Q: What is the target, and where does the binder sit?

A: It is a Knr4/Smi1-like domain-containing protein from Vibrio. The site combines acidic side chains, glycine-rich loops and hydrophobic patches, and a 94-residue minibinder covers it with its second and third helices and the loop between them. All structures and effects on binding here are a model's predictions, with nothing measured in an assay.

Q: These are the starting sequences.

Target: MISSLSRLYQLNQGVSTKVLRNSVNELPFPLHPSYIELLLISNGLYSEDSLALLEIEVLKSRNDDYEVQIYLPNYVMIGDNGGGVALLMKEGDECLYEVDMGVMDEESMHKSADNLHQFLIELKGKTLDFRE

Binder: SRKERVRERLRELVEAVDADDGVDPRLKKRIGLFAESVEGMLRQRRTRRQFRRRVEEVLEALDILEERHRAQSRNPEVEERFERAREALEELLG

Computed backbone of the complex, before any changes:
Amino acid sequence: MISSLSRLYQLNQGVSTKVLRNSVNELPFPLHPSYIELLLISNGLYSEDSLALLEIEVLKSRNDDYEVQIYLPNYVMIGDNGGGVALLMKEGDECLYEVDMGVMDEESMHKSADNLHQFLIELKGKTLDFRE
Amino acid sequence: SRKERVRERLRELVEAVDADDGVDPRLKKRIGLFAESVEGMLRQRRTRRQFRRRVEEVLEALDILEERHRAQSRNPEVEERFERAREALEELLG
Repeated sequence: MISSLSRLYQLNQGVSTKVLRNSVNELPFPLHPSYIELLLISNGLYSEDSLALLEIEVLKSRNDDYEVQIYLPNYVMIGDNGGGVALLMKEGDECLYEVDMGVMDEESMHKSADNLHQFLIELKGKTLDFRE
Repeated sequence: SRKERVRERLRELVEAVDADDGVDPRLKKRIGLFAESVEGMLRQRRTRRQFRRRVEEVLEALDILEERHRAQSRNPEVEERFERAREALEELLG
């Protein structure tokens, strides 16, 4: 997992289990277990000009800034593609979703991937607008 | 340029919505964030096909925001600014 990710992305140090538990307990929304596993591996990650996944320290403020839970109450924005497309996960669902960051409307949302592994490794972090 | 015209029309839309007392502050913020989203699109490098696909998604987003505005306020100036923004975005499709 880490070696595959490091070939595709700029990684950060993973969040320790203790820090992550405390951070998750302070969030006003639950995180999907697969996203928690990713945070243990890398606290956010970047691909030049195509993907930025959020660090745990800014997760709440970025969701608040975009009012995500107001328009999409069961979703958490975990990053964006640098071009106005948000990446989200829904409570109880391992799928990845995407929506225009300006709109945050479920009816205009599209499924991006079956899970984070598919999105990051198989799809190389590309949102639908960059795929064939 | 077509991209600069889009920037201009979105700035004008944001200004008109901000001046509309019938629109709640939350929707005013959404319109501003939409303009930021479009700016992100305009700066990214894409193939022509990828760019057109994204522009079509942005046009759908604009339709949603226009309907939200219409539900709150009947303001001909803002309605005209939505139409001008749509026309500028459609010009990107060629």

Each round mutates the parent sequence, meaning the best binder so far. How does it fare with L33->E/L65->M?

A: Binder L33, in helix 2, rests on target Y66, and L65, in helix 3, on target V103. The pair scores below the parent sequence. M65 keeps its contact, but E33 only grazes the target. Charge probably suits this aromatic patch less than leucine does, though neither mutation is isolated.

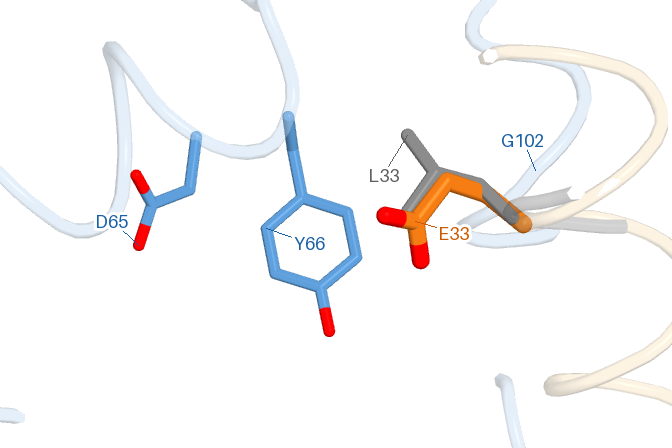
L33->E near target D65, Y66 and G102, with the old side chain gray, the new one orange and target residues blue. The close-ups each come from a single predicted structure, whose polar contacts are dashed; a bond that most other predictions lack is treated as absent in the text.

Q: What about R46->M/R49->N/A61->R?

A: Loop residue R46 pairs with target D129 and lies against F130. In helix 3, R49 pairs with target E132, and A61 touches target D100 and V103. This variant scores far below the parent sequence. Both salt bridges disappear, and R61 pairs with target D100 while binder R54 loses that partner, suggesting that the arginines compete.

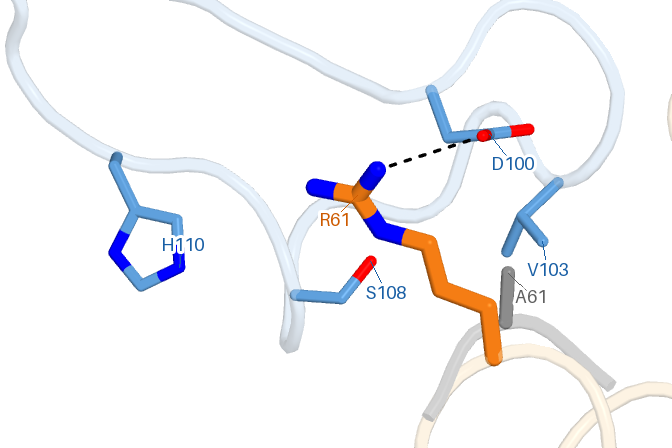
A61->R beside target D100, V103 and S108.

Q: And A61->V alone, at that contact with target D100 and V103?

A: It scores below the parent sequence. Valine touches the same residues, but binder L65 and R68 lose contacts with target V103. The branched side chain may hold the helix away from the surface.

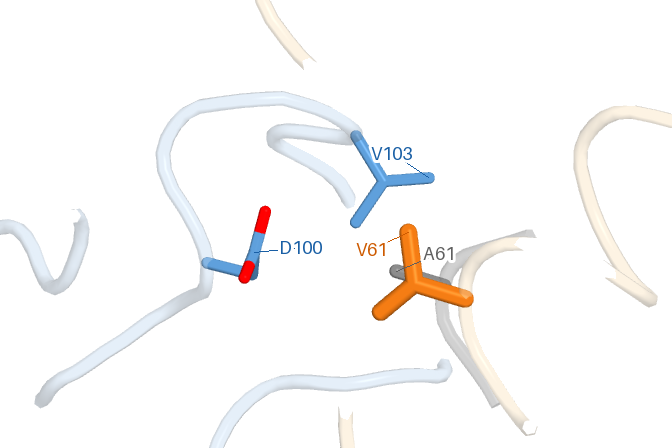
A61->V beside target D100 and V103.

Q: What does Q44->W do in the binder's loop?

A: Q44 hydrogen-bonds to the backbone of target N81 and touches G83 and F130. Tryptophan scores far below it. The ring reaches target D49, S50 and G82, but binder R54 and A61 each lose a packing contact. Fitting it in may shift helix 3.

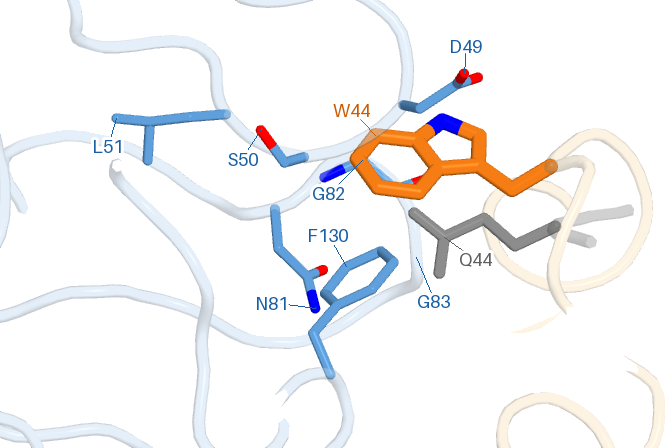
Q44->W among target D49, S50, N81, G82 and F130.

Q: How about R30->L/M41->N, both in helix 2?

A: R30 forms a salt bridge with target E67, lies against Y71 and hydrogen-bonds to the backbone of Y66, M101 and G102. Binder M41 only brushes target G83. The result scores far below the parent sequence, with no reliable binding arrangement predicted. Leucine cannot make arginine's polar contacts, a plausible cause, although N41 may contribute.

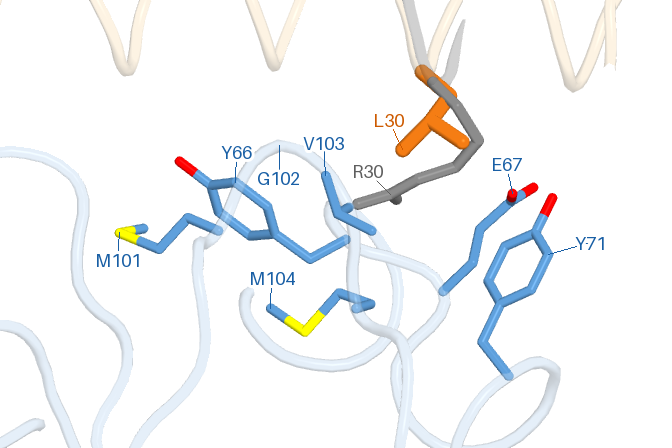
R30->L with target Y66, E67, Y71, M101 and G102.

Q: What happens with K29->I/R54->I?

A: K29, in helix 2, bonds to the backbone of target D65 and touches E67. R54, in helix 3, pairs with target D100, bonds to the G84 backbone and leans on V85 and D129. The variant scores far below the parent sequence and cannot be placed with confidence. Removing charge and hydrogen-bond donors from both helices probably suits this acidic surface poorly.

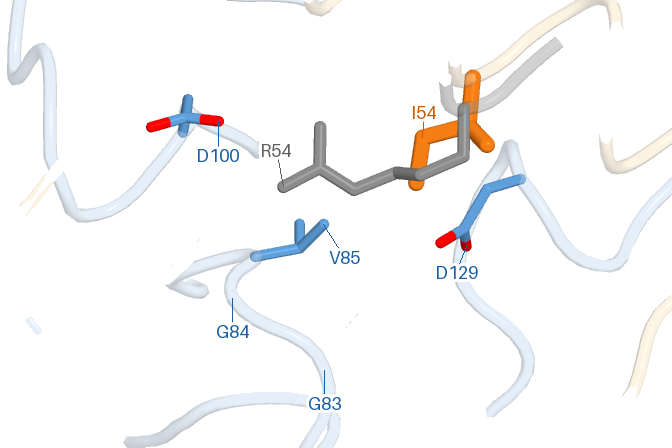
R54->I with target G84, V85, D100 and D129.

Q: And R53->I, next door in helix 3?

A: R53 hydrogen-bonds to the backbone of target L128 and R131. Isoleucine scores about level with it, so the parent sequence stays. I53 lies against target D129 and E132 instead, so either those bonds matter little or the new packing compensates.

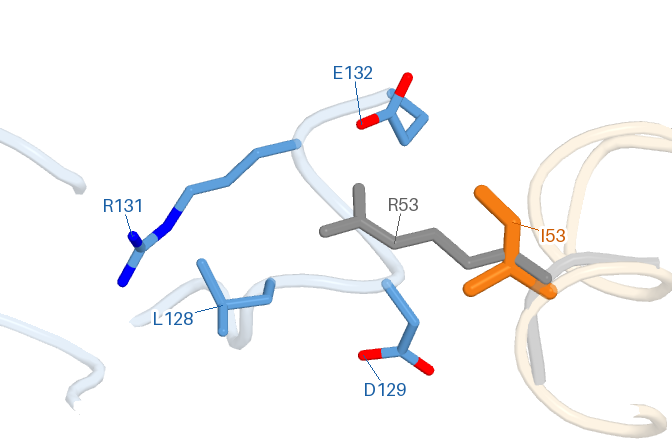
R53->I near target L128, D129, R131 and E132.

Q: What comes of S37->H/E57->H?

A: S37, in helix 2, hydrogen-bonds to target D100 and the G84 backbone, while E57, in helix 3, skims target D129. The histidines score below the parent sequence. H37 bonds to target Y66 and touches G84 and M101, and H57 finds no lasting partner. Serine's small hydroxyl may fit this polar spot better.

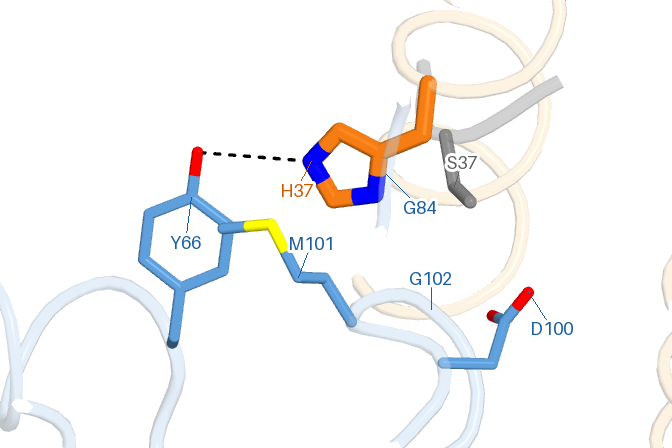
S37->H among target Y66, G84, D100 and M101.

Q: What if R54->F is the only mutation?

A: It replaces the arginine that holds target D100 and the G84 backbone, and it scores far below the parent sequence. No dependable complex emerges. Here the loss belongs to position 54 alone, probably because a phenyl ring supplies neither the charge nor the hydrogen bonds.

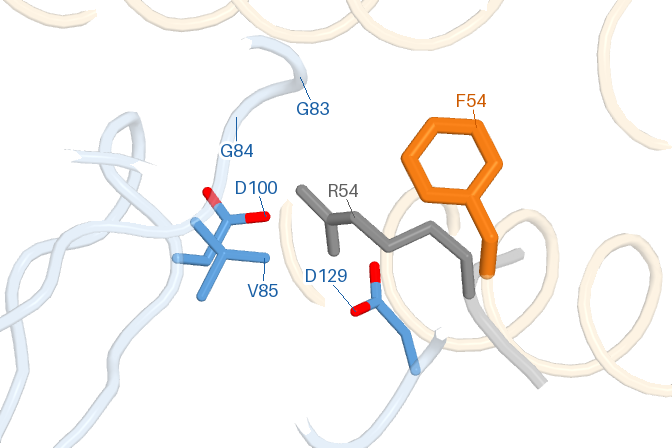
R54->F with target G84, V85, D100 and D129.

Q: How does R46->I/L65->F compare?

A: In the parent sequence, R46 meets target D129 and F130, and L65 meets target V103. This pair scores far below it, and the binder's placement becomes uncertain. A lost polar contact in the loop or crowding at position 65 could be responsible.

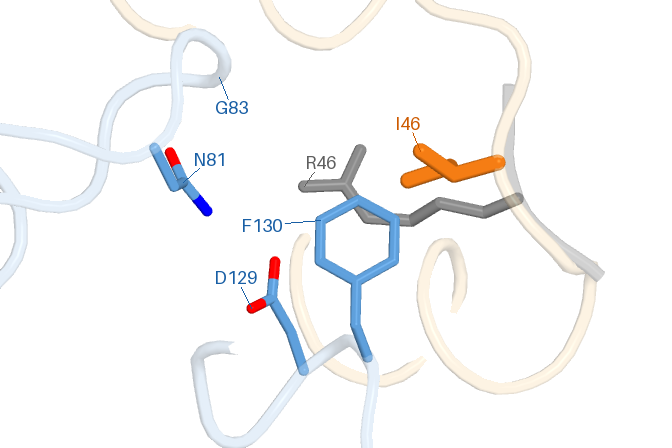
R46->I laid onto the parent sequence's pose, near target D129 and F130.

Q: And Q44->Y/I64->K?

A: Q44 contacts target N81, G83 and F130, and I64, in helix 3, rests on target V103 and D105. Together the mutations score below the parent sequence. Y44 keeps the backbone bond, and K64 pairs with target D105 and bonds to S108. However, binder positions 61, 64 and 65 all lose packing, which may outweigh the polar gains.

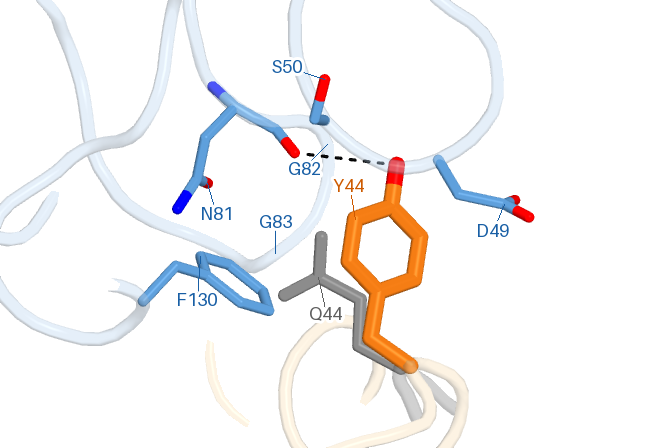
Q44->Y among target D49, N81, G82, G83 and F130.

Q: What does G40->Q do in helix 2?

A: G40 hardly reaches target G82 and G83. Glutamine scores above it, and this variant becomes the parent sequence. Q40 settles against target G83 and G84 and hydrogen-bonds to the G84 backbone, while binder R54 adds a bond to target G83. The side chain seems to fill a gap beside exposed backbone, and replacing glycine may also steady the helix.

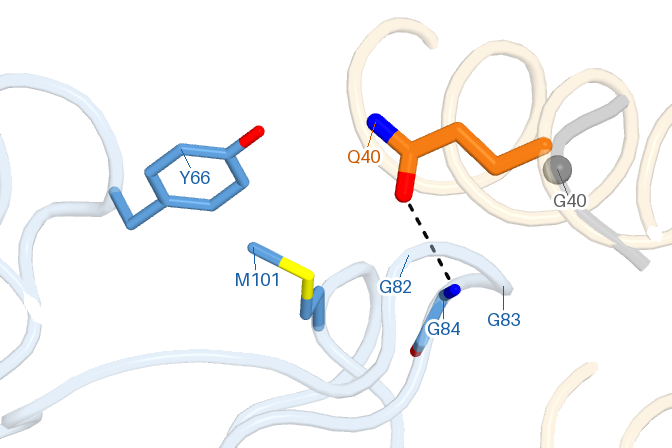
G40->Q beside target G82, G83 and G84.

Q: What about R30->K/R45->N?

A: R30 holds target E67 and the backbone of Y66, M101 and G102, while loop residue R45 grazes target F130. The variant scores below the parent sequence. K30 trades those polar contacts for a bond to the backbone of target V103, and N45 stays peripheral. Positive charge alone apparently cannot replace arginine's spread of hydrogen-bond donors, though the mutations are not separated.

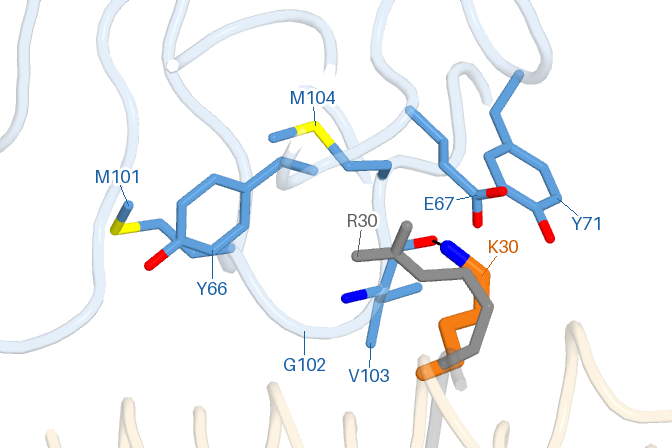
R30->K with target E67, Y71, G102 and V103.

Q: And E57->Q/E67->R, in the binder's third helix?

A: E57 lightly brushes target V85 and D129, and binder E67 has no stable contact. This pair scores above the parent sequence, and both are carried forward. R67 forms a salt bridge with target E107, while Q57 remains marginal. The bridge may help, as may removing two negative charges near an acidic surface.

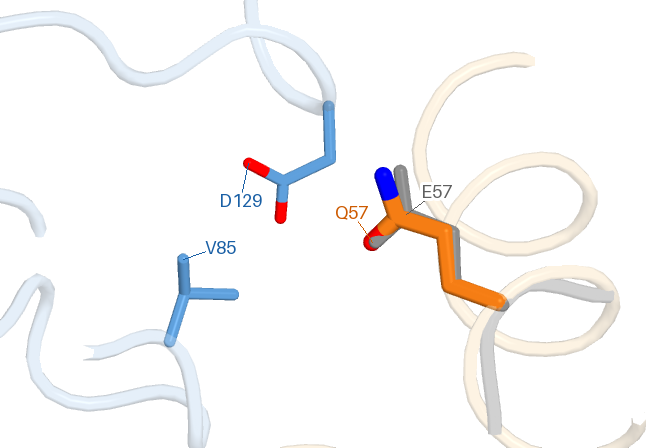
E57->Q near target V85 and D129.

Q: How does P25->D/R46->Y/E66->L fare?

A: R46 pairs with target D129 and lies on F130, whereas binder P25, in helix 2, and E66, in helix 3, make no lasting contact. The trio scores above the parent sequence and replaces it. Y46 hydrogen-bonds to target D129 and packs against both it and F130, so tyrosine may suit this mixed patch. D25 and L66 stay off the interface but could affect the binder's fold, leaving the credit unassigned.

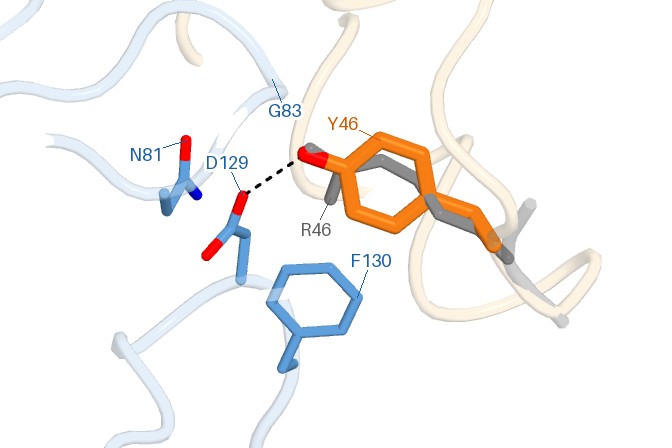
R46->Y beside target D129 and F130.

Q: What follows from K29->Y/R30->Y?

A: K29 contacts target D65 and E67, and R30 still has its salt bridge and backbone bonds. The tyrosines score below the parent sequence. Y29 preserves lysine's contacts, and Y30 keeps target Y66 and Y71 but loses E67, M101 and G102. That makes position 30 the likelier cause.

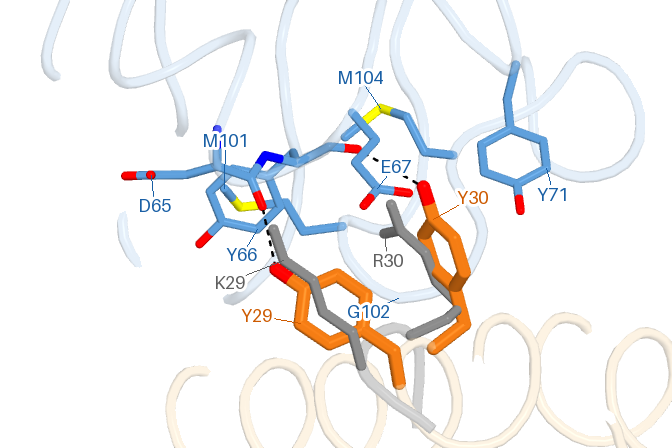
K29->Y/R30->Y with target D65, Y66, E67 and Y71.

Q: And R53->K?

A: R53 now touches target D129 and bonds to the backbone of L128 and R131. Lysine scores about the same and is not adopted. It retains the bond to target L128 and the D129 contact, consistent with a tolerant position.

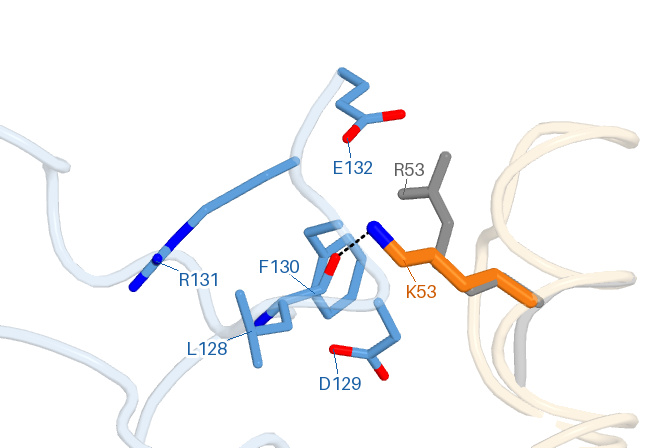
R53->K near target L128, D129 and R131.

Q: What about the combination R53->K/E56->N/R84->E?

A: R53 has those same partners, while binder E56, in helix 3, and R84, in helix 4, have no steady ones on the target. The variant scores roughly even with the parent sequence, which stays. K53 reproduces arginine's contacts and the other two remain unengaged, which may explain the lack of change.

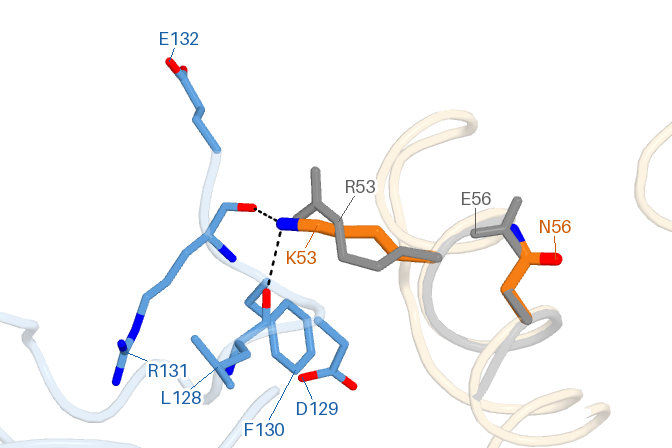
R53->K/E56->N near target L128, D129 and R131.

Q: Which design is best overall?

A: The one carrying P25->D/G40->Q/R46->Y/E57->Q/E66->L/E67->R. It scores far above the start, and its interface is predicted with confidence.

Final binder: SRKERVRERLRELVEAVDADDGVDDRLKKRIGLFAESVEQMLRQRYTRRQFRRRVEQVLEALDILLRRHRAQSRNPEVEERFERAREALEELLG

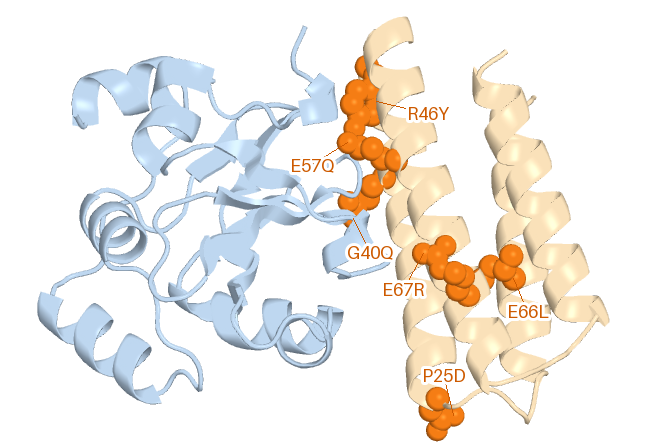
The final complex, with the target pale blue, the binder pale orange and side chains that differ from the start as orange spheres.

Q: What does this target want from a binder?

A: The predictions favor arginines at binder positions 30 and 54, each joining an acidic side chain, target E67 or D100, to nearby backbone. The evidence is most direct for R54. They also favor glutamine at 40, against the target's glycine-rich loop, and alanine at 61. Combined mutations point more tentatively to serine at 37, tyrosine at 46, neutral glutamine at 57, arginine at 67, and aliphatic side chains at 33, 64 and 65 against target Y66 and V103. Binder position 53 accepts lysine or isoleucine.

The changes to avoid are replacing either key arginine, enlarging position 61 and putting an aromatic ring at 44. New contacts tend not to improve predicted binding when they cost the binder its hold around target D100 and V103.